Student: What is the target, and where does the binder sit?

Tutor: The target is DNA mismatch repair protein MutT from Chloroflexota, possibly just one domain of it. An 81-residue minibinder lies against a patch of its strands and loops, mainly using helix 1.

Student: Here is the target sequence: MSEKKYTKRHFTATGFLVNDVCVLLHWHEKVKAWLPLGGHIEENEDPVTAVLREIREESGIVANVFDSGSNFEFDNPLQITPPFTILIEDINDPIEGYHQHIDMIYICILDKSHNEKSEILPTGCLWVDIDSLRKKKPFLTPDGQLISPPDDVAIIASHAIKVVNGY

And the starting binder: SRLSRPELEEKQLRQQLRAVYKNRMKKAAEESGDDPSLYDFTEEDREEFVNIVVEGNLADNADAVFAAFLKVLLKRIAARQ

Folding the sequences together gives this model.
């Protein structure tokens, strides 16, 4: 019988932040790709807290998770919004080497109490519309290259935009 | 306020070009070995670069435009003493 060895794995939370027909992506310097916002889930942190924290840290935007699935109203135990989906992603880090992320994927929306329309996004962040995702439109990176979002990002981002808009 | 799609796209392009300018200027200063103060160009110079790229519809060639523009800036400094 073959024996399976487990690869090193980290838990992460990723947010597809939708506004109108756009999703927020950022240029990830190490990965060299346009990615949604996200990062590692910290000790004692639930995945909803993690994704909202990462969005704020990386973009300055205050967001909420898009709730499409809460079926229970308990005082105890407390239910949090489940991720839209969970992915296992292969990571090749130049320093840490090969490992995987167990990535809890959330669809997110702007917090109604905040106005982000007049704010300049941090360097490397931009809104990408659904037509650009479909056409694989490349975007100018901070290093002056034209790079399209990865196919898996474009597929999930397009789905997130449709879900928020009721398609 | 709501920006039209073309207005949003232009606003984002201008921000990305400002990032390109900053990163490419820093690299140029590091590679030159010259006094860093020679590369302390103004915000007006940066916006001139951004306007050239946007108004000329030259985003696909932003690196080449930057290289040419930097030569112009360095000639301006040499002429001023």

How do we know what an edit does?

Tutor: The structures and the binding changes are all computed predictions, not measurements.

Student: The first step is Q12L. Gln12, in binder helix 1, rests against target Leu126 and Trp127 and hydrogen-bonds to the Trp127 backbone. I need a binder at least as good as the start. Does this clear that bar?

Tutor: No, it is predicted to fall far short, with no reliable bound position. Leucine's side chain cannot form that hydrogen bond, which may be an anchor.

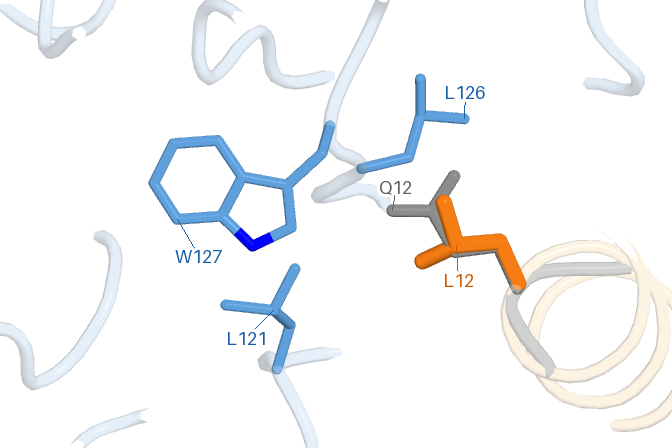
Q12L overlaid on the earlier pose, with the old side chain gray, the new one orange, and target Leu121, Leu126 and Trp127 blue. The close-ups each come from a single predicted structure, whose polar contacts are dashed; the discussion ignores those that don't recur across predictions.

Student: Further along that helix, Asn23 hydrogen-bonds to the backbone of target Pro142. Does N23Q cost us anything?

Tutor: Yes, a great deal of predicted binding, and the binder's placement becomes uncertain. Glutamine keeps the amide but adds a carbon, so the bond probably depends on reach.

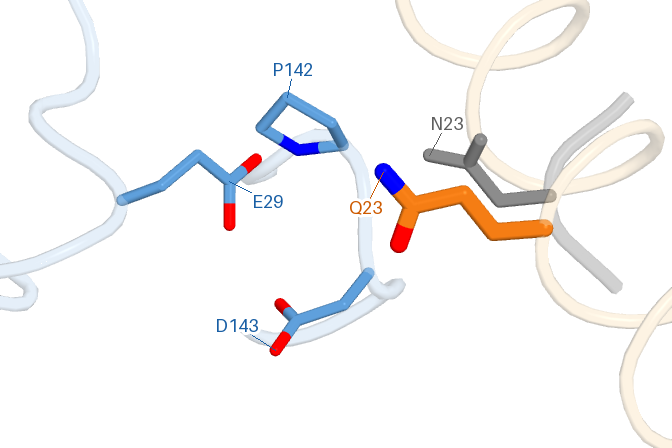
N23Q beside target Glu29, Pro142 and Asp143.

Student: In helix 1, Leu17 touches target Leu140, and Ala19 touches target Pro142. Suppose I say L17Y+A19Q would impair recognition. True?

Tutor: True, and severely in the prediction, which finds no convincing complex. The larger side chains may crowd the surface, but neither edit can be blamed individually.

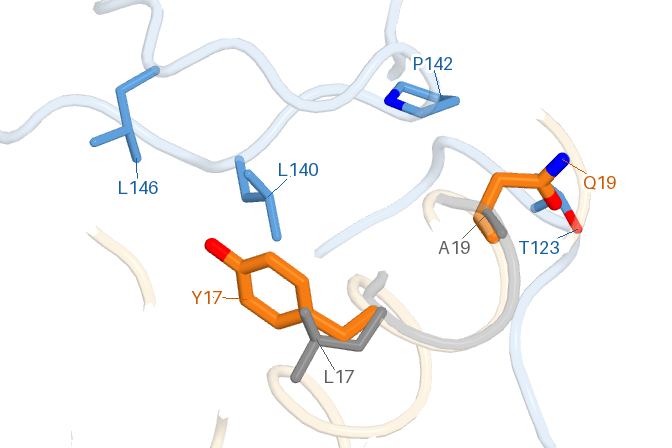
L17Y+A19Q overlaid on the earlier pose, with target Thr123, Leu140, Pro142 and Leu146.

Student: Q12I+A19H replaces the glutamine bonded to target Trp127 and the alanine against target Pro142. Does it hurt or help?

Tutor: It hurts predicted binding badly, leaving no dependable pose. Isoleucine, like leucine, lacks the amide, a plausible cause, though the histidine could contribute.

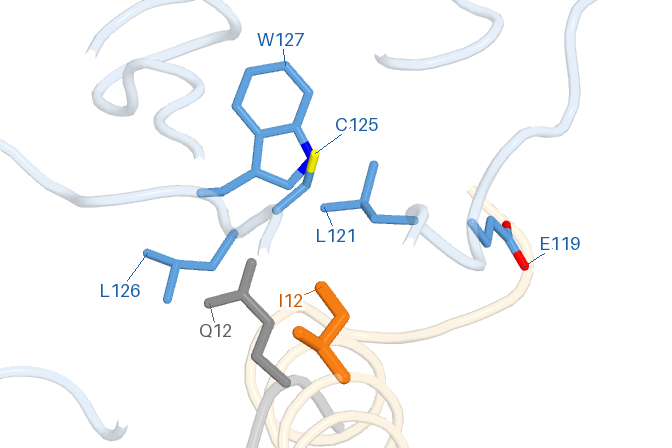
Q12I among target Glu119, Leu121, Cys125, Leu126 and Trp127.

Student: Q12Y+V20F changes that glutamine again, along with helix 1's Val20, which nestles against target Leu140, Pro142 and Gly144. Is that an improvement?

Tutor: No, a large predicted regression, again without a trustworthy pose. Either aromatic ring might be too bulky. The start remains the best design so far.

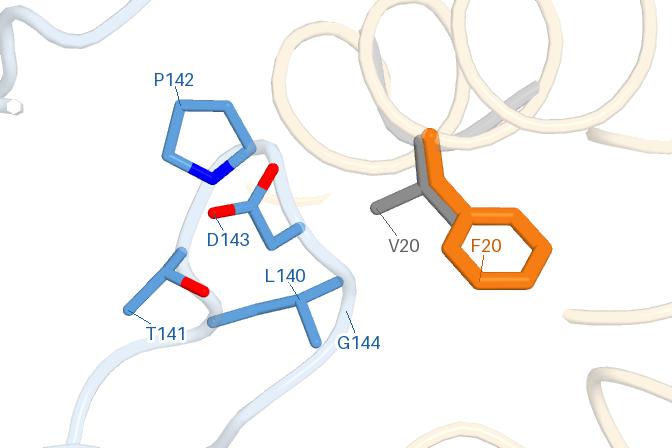
V20F overlaid on the earlier pose, with target Leu140 through Gly144.

Student: Lys11 in helix 1 only grazes target Glu119. What does K11R do to affinity?

Tutor: It leaves predicted affinity about where it is. Arginine lies against Glu119, forming a salt bridge and a hydrogen bond to its backbone. Giving up contact with water may offset those gains. Lys11 stays.

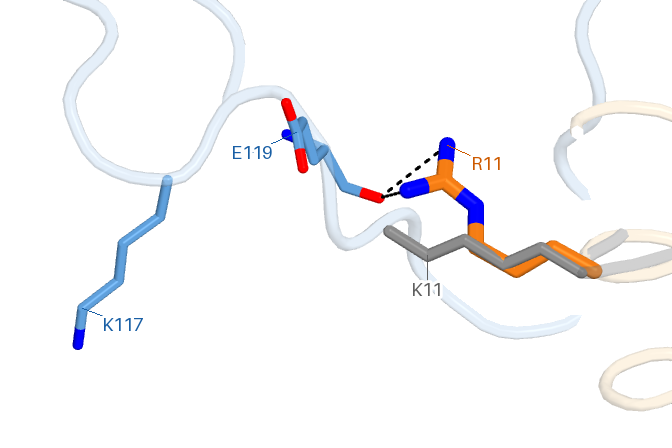
K11R near target Lys117 and Glu119.

Student: Next is R5K+R24W, both in helix 1. Arg5 forms a salt bridge with target Asp129, while Arg24 brushes target Asp143. Does this at least match the best design so far?

Tutor: Yes, and it is predicted to surpass it, so both edits carry forward. Lys5 keeps the bridge, while Trp24 hydrogen-bonds to the Asp143 backbone and covers target Gly144. Elsewhere, binder Glu9 gains a salt bridge with target Lys137, and binder Asp60 leaves target Leu146. A flat ring plausibly suits the exposed backbone at a glycine, but this step cannot divide the credit.

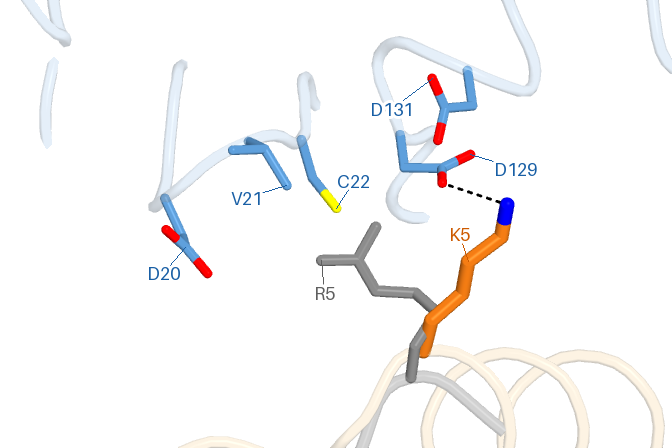
R5K with target Asp20, Val21, Cys22, Asp129 and Asp131.

Student: Arg2, in a binder loop, now forms a salt bridge with target Asp20. Does R2Q cost anything?

Tutor: No real cost; predicted binding holds. Glutamine hardly reaches Asp20, suggesting the bridge contributes little. Without a gain, Arg2 stays.

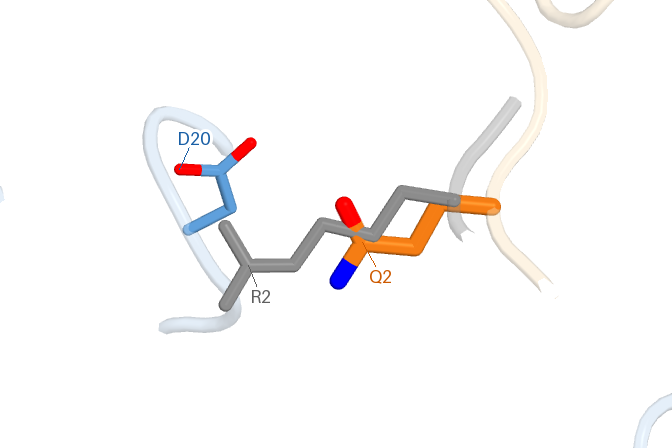
R2Q beside target Asp20.

Student: Gln15 in helix 1 skims target Ile120 and Leu121. Is it true that Q15Y would impair recognition?

Tutor: True, predicted recognition suffers greatly. Yet tyrosine lies along target Ile120 through Thr123 and hydrogen-bonds to the Leu121 backbone. These contacts don't explain the loss, and the edit is dropped.

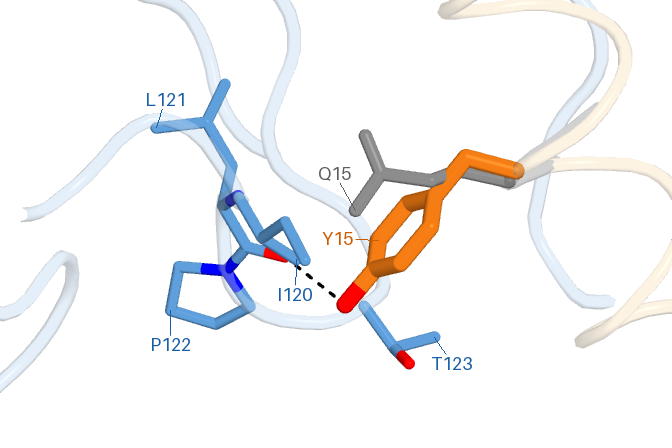
Q15Y with target Ile120, Leu121, Pro122 and Thr123.

Student: Binder Ala19 now makes only glancing contact with target Thr123 and Pro142. Does A19E hurt or help?

Tutor: It helps predicted binding and is kept. Glutamate reaches both residues and hydrogen-bonds to Thr123, which probably outweighs losing the Glu9 bridge and binder Gln16's packing against target Leu140. So position 19 has room for a longer side chain, despite the earlier paired edits.

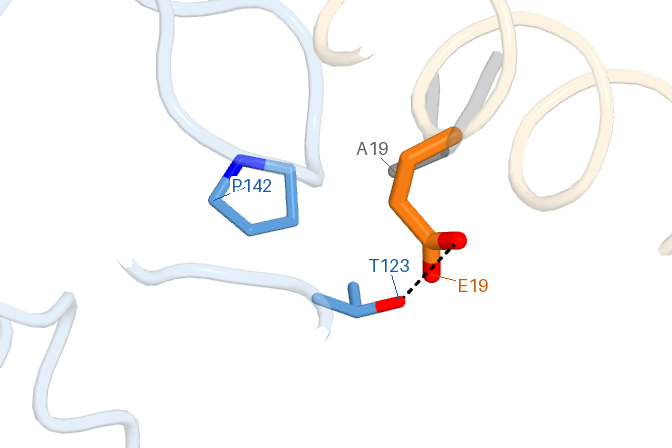
A19E beside target Thr123 and Pro142.

Student: Binder Trp24 lies against target Asp143 and Gly144, bonding to the Asp143 backbone. Is W24S an improvement?

Tutor: No, a predicted regression. Serine makes no lasting contact, probably being too short to reach this loop. Trp24 stays.

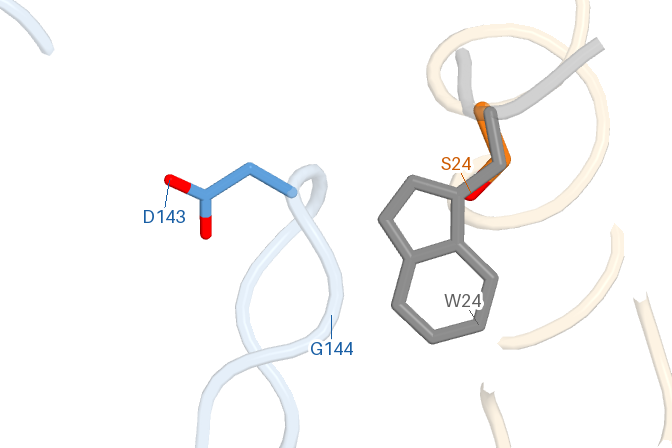
W24S beside target Asp143 and Gly144.

Student: Binder Arg2 has no persistent target contact at this point. What does R2K do to affinity?

Tutor: It sharply reduces predicted affinity and is dropped. Lysine just brushes target Asn19 and Asp20, while the binder's Glu9 bridge and Gln16 packing return. Nothing there accounts for so large a loss.

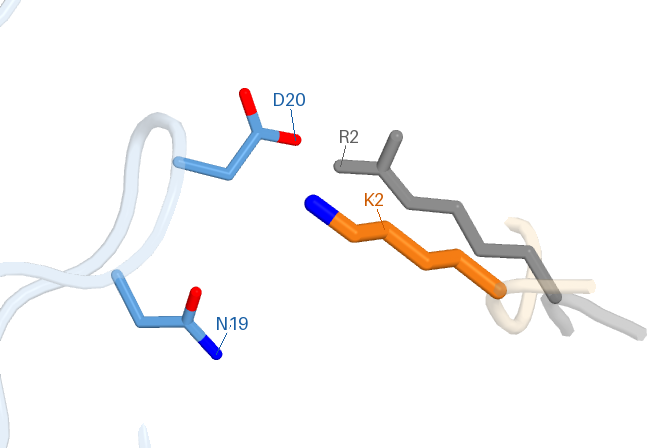
R2K near target Asn19 and Asp20.

Student: R2K+E9D repeats that edit and shortens helix 1's Glu9, which sits near the likewise negative target Asp129. Is it at least as good as the best design so far?

Tutor: Yes, it roughly matches it in the prediction, though neither edit is kept. Lys2 finds no stable partner, and Asp9 remains near Asp129. E9D appears to offset R2K, but the contacts don't show how.

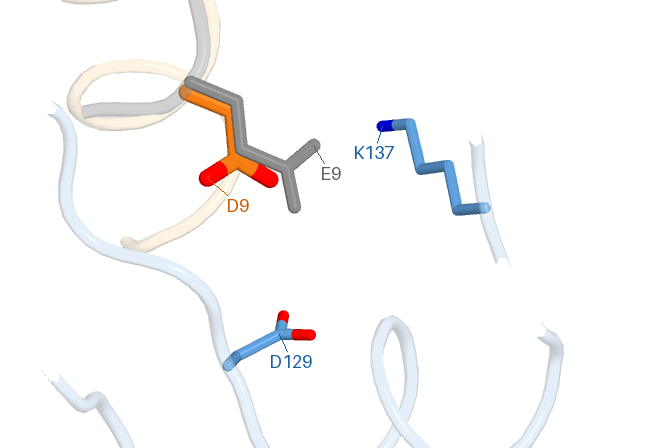
E9D with target Asp129 and Lys137.

Student: Binder Lys5 forms salt bridges with target Asp129 and Asp131. Does K5M cost us binding?

Tutor: No, it gains predicted binding and carries forward. Methionine settles against target Cys22 and Asp129, and binder Leu8 now meets target Trp127. Nonpolar packing may be worth more here than salt bridges that compete with water.

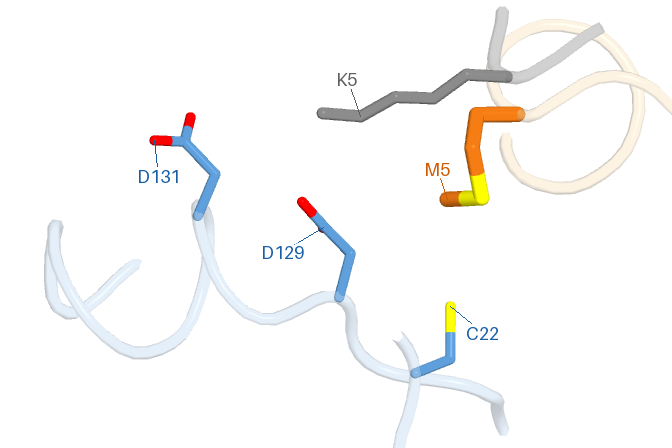
K5M with target Cys22, Asp129 and Asp131.

Student: M5E+A62S replaces that methionine and helix 3's Ala62, which touches target Leu146. I propose it would impair recognition. True?

Tutor: True, predicted recognition weakens. Glu5 loses the packing and puts negative charge near target Asp129, while Ser62 still touches Leu146. Binder Glu9 trades its closeness to Asp129 for a bridge with target Lys137. Glu5 seems the likelier cause, but neither edit is isolated.

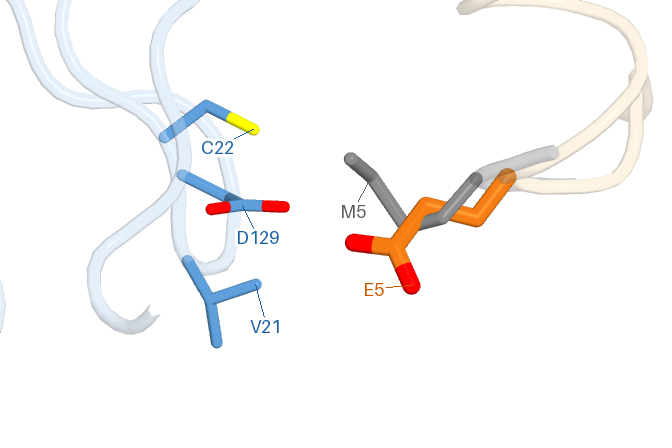
M5E near target Val21, Cys22 and Asp129.

Student: Which design is best overall?

Tutor: The one carrying R5M+A19E+R24W. Its predicted binding is far better than the start's, and its interface is modelled with confidence. Its sequence is: SRLSMPELEEKQLRQQLREVYKNWMKKAAEESGDDPSLYDFTEEDREEFVNIVVEGNLADNADAVFAAFLKVLLKRIAARQ

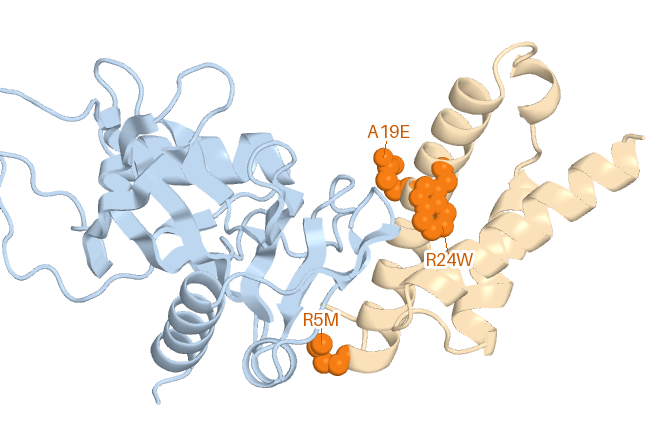
The final complex, with the target pale blue, the binder pale orange, and side chains that differ from the start as orange spheres.

Student: What does this target want from a binder?

Tutor: The predictions favor a helix that hydrogen-bonds to the target's backbone: binder Gln12 to Trp127, Gln16 to Leu140, Asn23 to Pro142 and Trp24 to Asp143. Around those bonds they favor nonpolar packing: binder Met5 against Cys22, Leu8 against Trp127, Leu17 and Val20 against Leu140, and Ala62 against Leu146. Glutamate suits position 19, reaching target Thr123 and Pro142, although its hydrogen bond is absent from the final model.

On the binder, they disfavor replacing Gln12, lengthening Asn23, shrinking Trp24, tyrosine at 15 and lysine at 2 on its own. Paired edits also warn, less conclusively, against aromatic rings at 17 and 20 and negative charge at 5. Extra contacts or salt bridges alone do not ensure better predicted binding.